# Fitting a two-helix minibinder to 14-3-3

The starting design is a 66-residue minibinder that lays two helices against a largely helical surface of its target, 14-3-3 protein beta/alpha-2.

Target sequence: MPSFQEIDATMLETGHEGLAVAAAEQSSPEGSFDLTKAIMSEAPQKEQVQKAKLAEQAERYDDMAAAMKAVTEENSDLSNEERNLLSVAYKNVVGARRSSWRVVSSIEQKAEGERKRAMAKEYREMIEKELKEICQDVLKGAL

Starting binder: DDDDDDLERDMAFDLFADLFLIVMRLTYRAYKETTDPKARKEIKKIFKRTMSKIEDMWDRFKEENE

The two are predicted to dock like this:
Amino acid sequence: MPSFQEIDATMLETGHEGLAVAAAEQSSPEGSFDLTKAIMSEAPQKEQVQKAKLAEQAERYDDMAAAMKAVTEENSDLSNEERNLLSVAYKNVVGARRSSWRVVSSIEQKAEGERKRAMAKEYREMIEKELKEICQDVLKGAL
Amino acid sequence: DDDDDDLERDMAFDLFADLFLIVMRLTYRAYKETTDPKARKEIKKIFKRTMSKIEDMWDRFKEENE
Repeated sequence: MPSFQEIDATMLETGHEGLAVAAAEQSSPEGSFDLTKAIMSEAPQKEQVQKAKLAEQAERYDDMAAAMKAVTEENSDLSNEERNLLSVAYKNVVGARRSSWRVVSSIEQKAEGERKRAMAKEYREMIEKELKEICQDVLKGAL
Repeated sequence: DDDDDDLERDMAFDLFADLFLIVMRLTYRAYKETTDPKARKEIKKIFKRTMSKIEDMWDRFKEENE
């Protein structure tokens, strides 16, 4: 869905007067490697850090974590500010899954009827999978 | 009996989440205290190994609780 929201680099395709192609310092844009695609999916590091700061203020920590993950994928030598943002993002996304897990687990334990209990179980298991994926993101990208 | 299983599951998930957050915090702190590339590489290695053990513990618990 919202590739536009995540990859606000549509300028790559907008007639090459777009910013990504204007990153003309890329004087090799037979763009073959899909310099185009790389630019579309990986906004400049400064923009991703700014996005993470906005996401933090908006309390949208999944967006914050995604932005900081993108920063680490561009350059693993993070500044102190970038490391702090990364740490804050992951602490919050883990905390949110923990909080959600507790709520759904309680509903599951108190559910009346097999269908309600099965639905709560499936949702709890989805949350568990999300936490495991978050752990893997930290293992692969941040460190 | 069902209540006991639910309590054990709640405690196991909380433990998994707590250990993950603790290990992440300790790793971040260790990175802050050194810029030596060799030390940072070792810190990452320890982090990966420790997290793998935590994930294995959770996986084994799920298999037993299934």

The binder's first helix makes most of the contacts. Its Arg9, Asp10 and Phe13 gather around target Trp101, its Asp14 and Asp18 form salt bridges with target Arg98, and its Phe20 and Leu21 cover target Val94. The second helix rests against the target's Cys135, Val138, Leu139 and Leu143.

All structures and outcomes here come from computation, and none has been checked by experiment. Each mutant is built on and compared with the baseline, the best design up to that point.

## The Trp101 patch and the middle of the interface

What does Asp10Val do?

Result: Predicted affinity is about the same. Valine leans against target Trp101 as aspartate does, suggesting that this contact needs no charge. Asp10 stays.

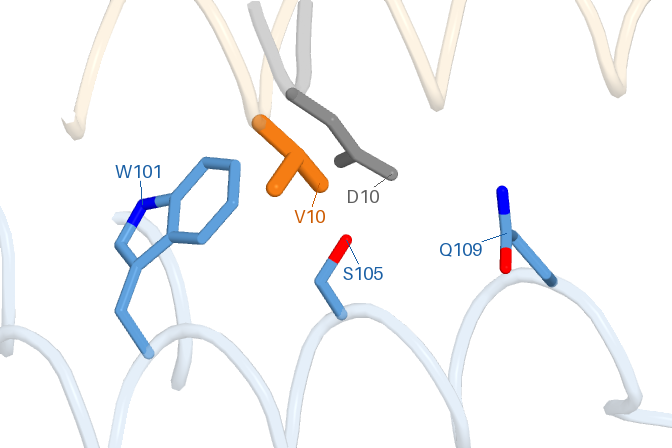
Asp10Val, with the old side chain in gray, the new one in orange, and target Trp101, Ser105 and Gln109 in blue. Each close-up shows one of several predicted models, with close polar atoms joined by dashes; a bond that most other predictions lack is treated as absent in the text.

How does Glu55Pro fare in the second helix?

Result: The prediction is essentially unchanged. A hydrogen bond to target Gln136 gives way to a faint contact with Cys135, and binder Phe47 loses target Leu139. Proline also tends to disrupt helices, so the tolerance is unexplained. The change is not kept.

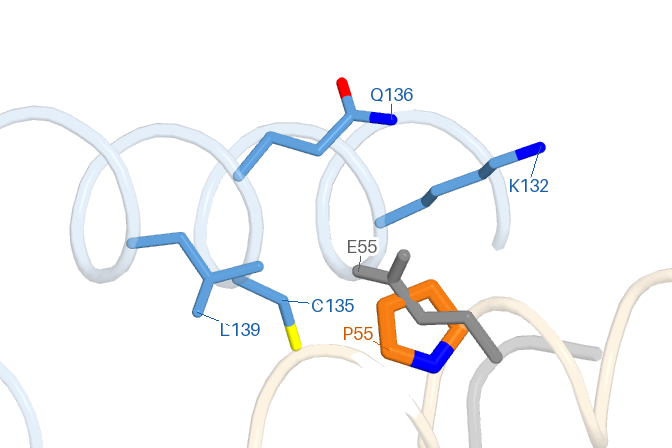
Glu55Pro beside target Lys132, Cys135, Gln136 and Leu139.

What about Leu21Ile, which moves a side-chain branch?

Result: The mutant comes out level in the prediction, and leucine stays. Isoleucine keeps target Val94 but loses Lys91, so the lysine contact appears dispensable.

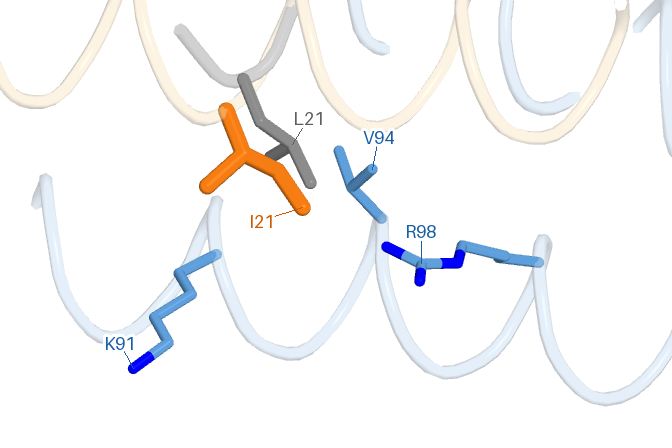
Leu21Ile with target Lys91, Val94 and Arg98.

What happens with Phe20Trp + Lys44Phe?

Result: The pair is expected to reduce affinity and is dropped. In the baseline, Phe20 meets target Val94, Cys135 and Val138, while Lys44 lies against target Leu143 and hydrogen-bonds to its backbone. The mutant cannot be placed reliably, so its contacts are unknown. Tryptophan may crowd the site, and phenylalanine cannot donate that hydrogen bond, but either change could be responsible.

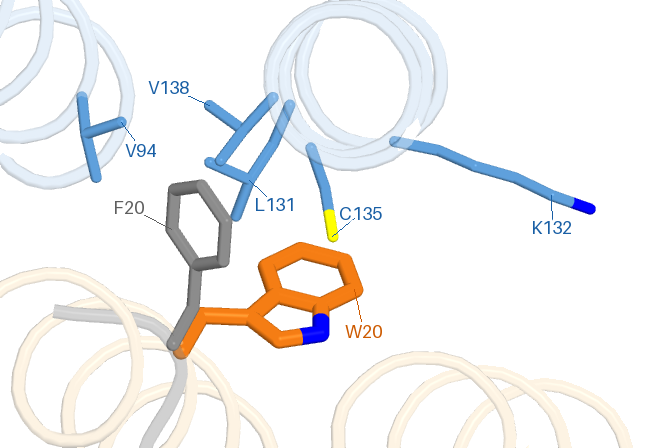
Phe20Trp among target Val94, Leu131, Lys132, Cys135 and Val138.

Does lengthening an acid with Asp10Glu matter?

Result: Predicted affinity holds steady. Glutamate keeps target Trp101 and reaches Arg102 for a salt bridge, while binder Arg9 loses its hydrogen bond to target Ser105. Gain and loss may cancel, and the baseline stands.

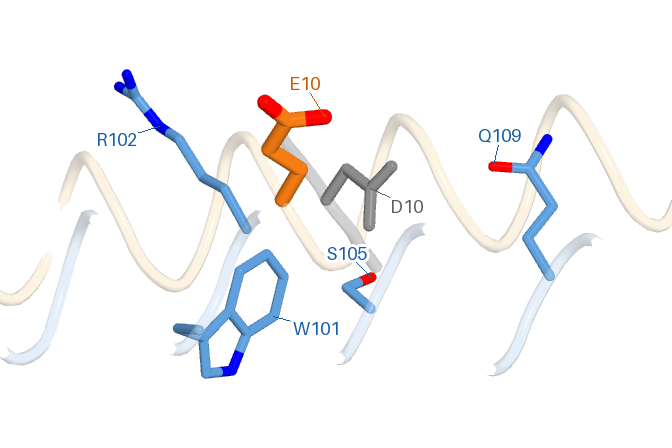
Asp10Glu near target Trp101, Arg102, Ser105 and Gln109.

## Along the first helix

What does Lys32Ser do at the far end of this helix?

Result: Predicted affinity increases, and Ser32 joins the baseline. Lysine has no stable partner, whereas serine sits against target Arg83. Binder Tyr28 and Tyr31 gain target Leu78 and Ser76 respectively, though binder Thr27 loses target Leu143. Removing a long, positive side chain near an arginine plausibly lets this end settle closer.

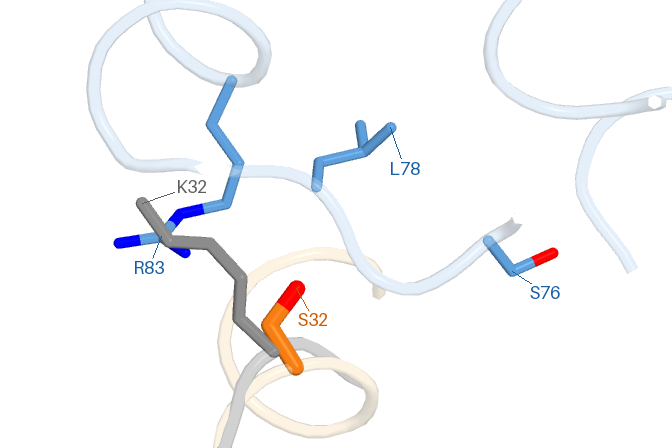
Lys32Ser in superimposed binders, with target Ser76, Leu78 and Arg83.

How does Arg9Glu + Asp14Leu + Asp18Val fare?

Result: It comes out far behind in the prediction and is discarded. The baseline's Arg9 forms a salt bridge with target Glu108, its Asp14 with target Arg98 and Arg102, and its Asp18 with Arg98. No dependable binding arrangement emerges for the mutant. Reversing one charge and erasing the others probably destroys the electrostatic match, although their individual costs cannot be separated.

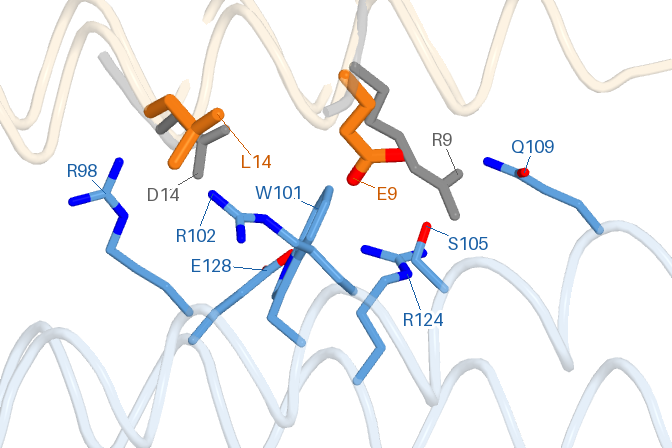
Arg9Glu and Asp14Leu in superimposed binders, with target residues including Arg98, Trp101, Arg102 and Arg124.

What about Asp6Glu, near the start of the helix?

Result: There is no appreciable shift in predicted affinity. Either acid rests against target Gln109. Binder Tyr28 gains a hydrogen bond to the backbone of target Ala142 without evident benefit, and Asp6 remains.

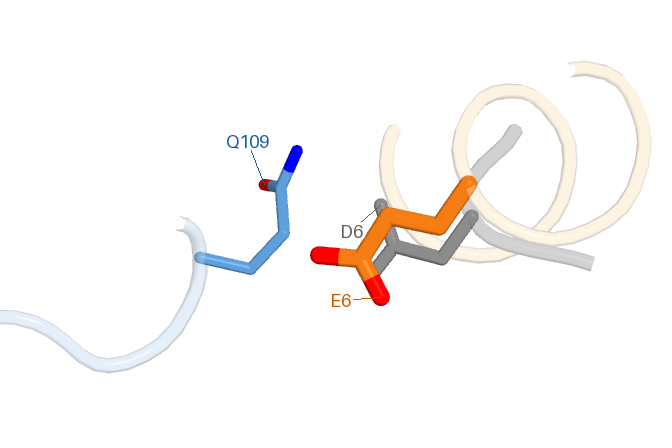
Asp6Glu next to target Gln109.

What follows from Ala17Val?

Result: This change is expected to help, and it is carried forward. Both side chains touch target Arg98, but valine offers more nonpolar surface to the arginine's hydrocarbon stem, which may explain the gain. Binder Asp14 adds a backbone hydrogen bond with Arg98, and binder Thr27 and Tyr31 pick up target Leu143 and Arg83. Some contacts made by binder Phe13, Phe16 and Leu21 disappear.

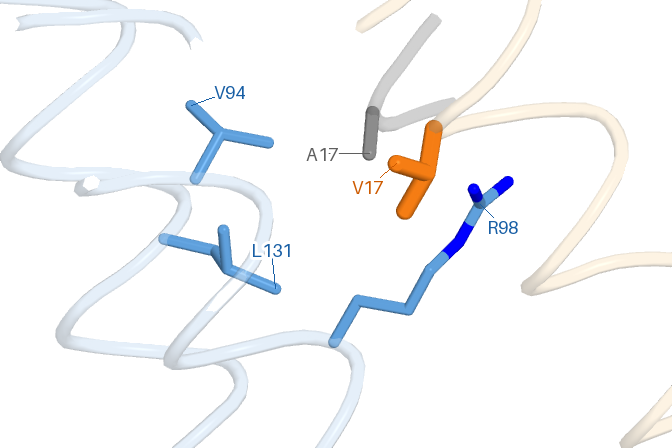
Ala17Val with target Val94, Arg98 and Leu131.

How does Asp6Glu behave with Val17 in place?

Result: Predicted affinity is lower, so aspartate stays. The contact with target Gln109 persists, but binder Asp10 loses its hydrogen bond to that glutamine. Since the same change was neutral earlier, its cost seems to depend on how the neighbors sit.

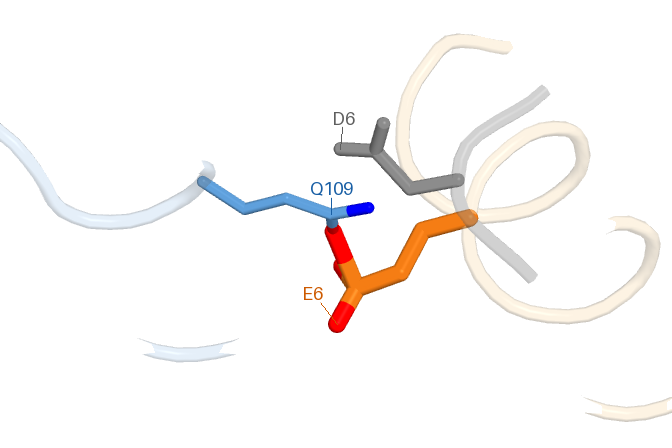
Asp6Glu alongside target Gln109.

What does Asp6Pro + Phe20Trp + Leu21Ile do?

Result: The combination is expected to hurt and is set aside. Pro6 keeps target Gln109 and Ile21 keeps target Val94, while Trp20 holds target Cys135 but trades Val94 and Val138 for Leu131. The second helix gains contacts, yet binder Asp14 loses its backbone hydrogen bond and binder Thr27 leaves target Leu143. Tryptophan is again a suspect, though it has not been tested alone.

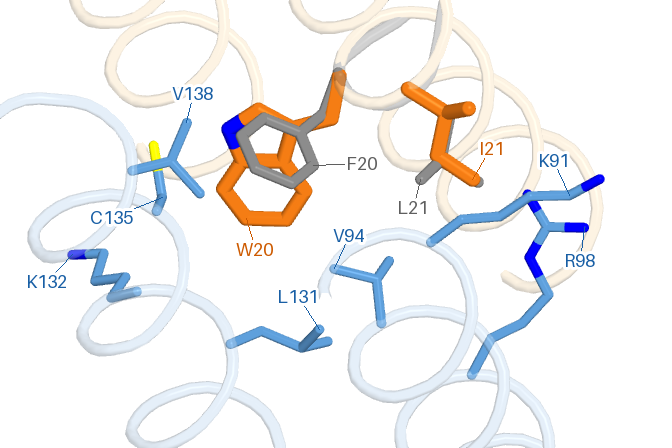
Phe20Trp and Leu21Ile amid target residues including Val94, Leu131, Cys135 and Val138.

What happens with Leu21Gly?

Result: Predicted affinity decreases sharply, and Leu21 is retained. Glycine gives up target Val94 and only grazes Tyr90, while binder Phe20 loses target Val94 and Val138. Given that isoleucine was tolerated, this position appears to need hydrophobic bulk, both for its own contact and to support its neighbor.

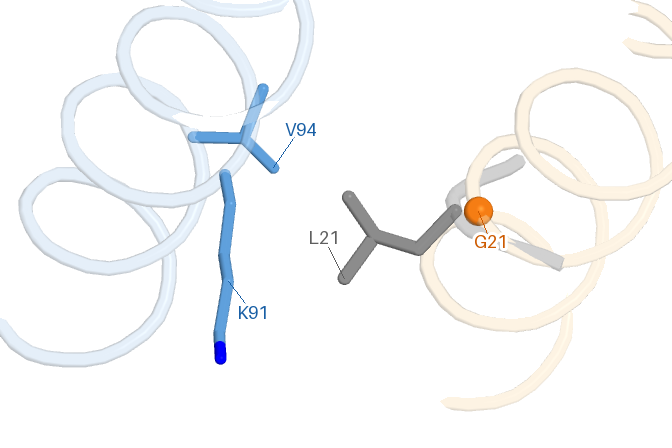
Leu21Gly beside target Lys91 and Val94.

## The flanks of the interface

How does Arg9Phe + Tyr31His fare?

Result: The pair comes out ahead in the prediction and becomes the baseline. Phe9 keeps target Trp101 and Arg124, giving up the bonds to Ser105 and Glu108 but also removing a positive charge beside Arg124. An aromatic ring may suit those neighbors better. His31 keeps target Leu143 and releases Arg83. Among other shifts, binder Trp58 gains target Trp101 and a hydrogen bond to Glu128, and binder Arg40 no longer sits near the like-charged target Arg83. Neither change can be credited alone.

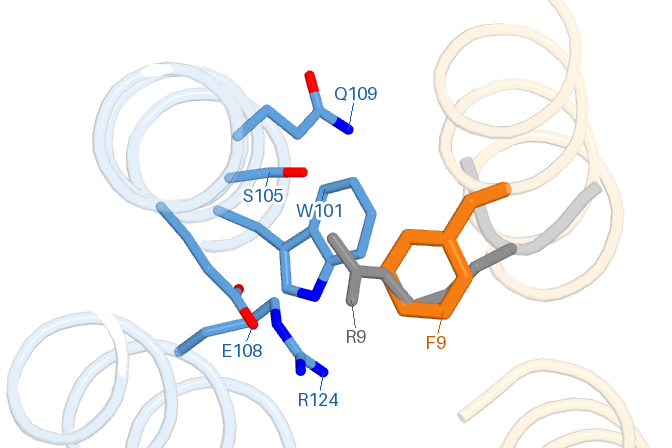
Arg9Phe with target Trp101, Ser105, Glu108, Gln109 and Arg124.

Does Glu66Gln matter at the binder's tail?

Result: Predicted affinity stays about where it is. Glutamine relieves a likely repulsion from target Glu125, but the salt bridge with target Lys121 fades to a glancing contact. These effects may offset each other, and Glu66 stays.

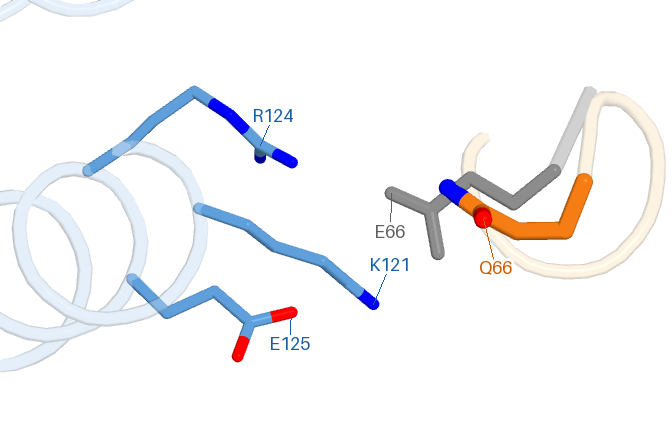
Glu66Gln near target Lys121, Arg124 and Glu125.

## The hydrophobic face

What does Tyr28Ile do?

Result: It is expected to enhance affinity and is adopted. Tyrosine touches target Leu86, Val138, Ala142 and Leu143, whereas isoleucine keeps only Leu86. Binder Arg40 gains a hydrogen bond to the backbone of target Ser76 as binder Lys44 loses its bond to Leu143. A compact side chain may seat this end more comfortably, but the contacts alone do not explain the gain.

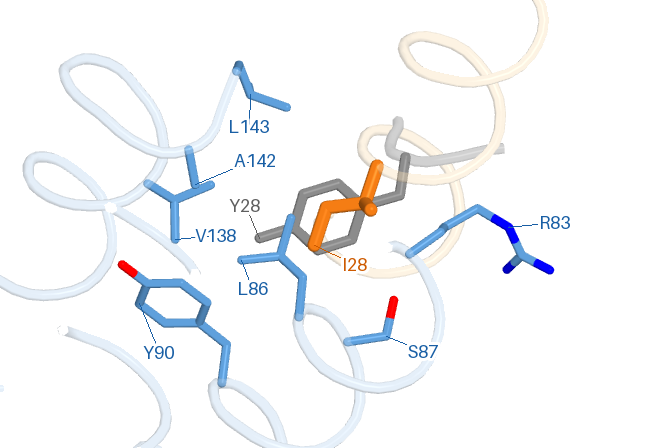
Tyr28Ile among target residues including Leu86, Val138, Ala142 and Leu143.

What about Phe20Leu + Met24Leu + Glu55Phe?

Result: Predicted affinity is higher, and all three changes are kept. Leu20 only brushes target Cys135, which Phe20 contacts more fully, and Leu24 takes over methionine's contact with target Val138. Where Glu55 meets only target Lys132, Phe55 spreads across Leu131, Lys132 and Cys135. That nonpolar coverage may outweigh the lost salt bridge between binder Asp59 and target Lys132, though no mutant isolates it.

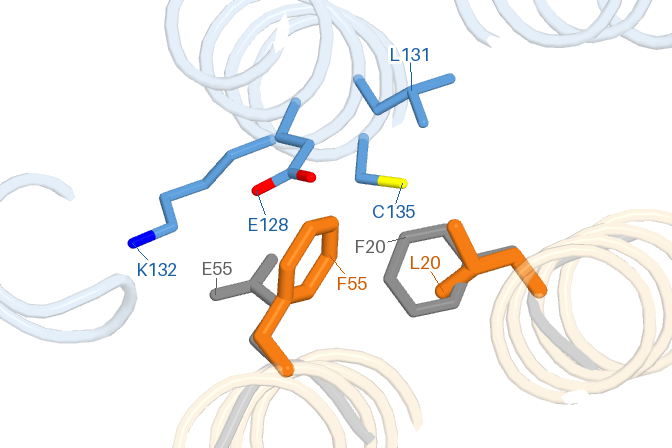
Glu55Phe and Phe20Leu in superimposed binders, with target Glu128, Leu131, Lys132 and Cys135.

## The whole interface

The best design carries Arg9Phe + Ala17Val + Phe20Leu + Met24Leu + Tyr28Ile + Tyr31His + Lys32Ser + Glu55Phe. Its predicted affinity is far higher than that of the starting design, and its interface is modelled with confidence.

Final binder: DDDDDDLEFDMAFDLFVDLLLIVLRLTIRAHSETTDPKARKEIKKIFKRTMSKIFDMWDRFKEENE

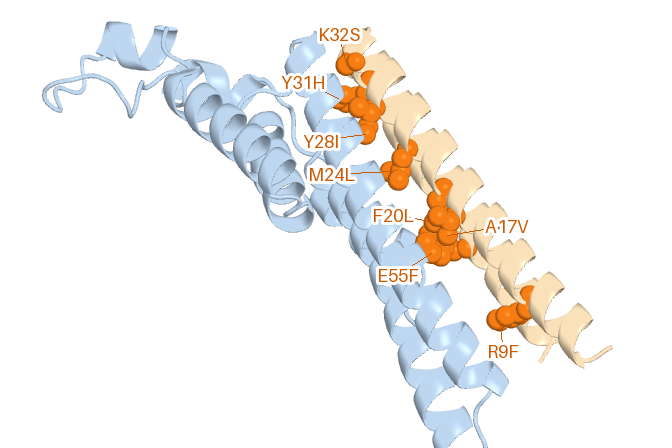
The final complex, with the target in pale blue, the binder in pale orange, and side chains that differ from the start as orange spheres.

The predictions favor a binder that combines nonpolar coverage with acids facing the target's Arg98 and Arg102. Binder Asp14 and Asp18 supply those acids, and valine is preferred to alanine at position 17 between them. Position 21 calls for a side chain such as leucine or isoleucine over target Val94. Farther along, the predictions favor compact residues: isoleucine at 28 against target Leu86, and serine at 32 beside target Arg83.

In the best model, binder Phe9, Phe13 and Trp58 surround target Trp101, binder Phe55 covers target Leu131 and Cys135, and binder Leu24 and Phe47 meet target Val138, although none of these was tested singly. The predictions argue against glycine at 21, against changing the charges at 9, 14 and 18 together, and, less conclusively, against tryptophan at 20 or glutamate at 6. An added salt bridge or hydrogen bond does not by itself guarantee higher predicted affinity.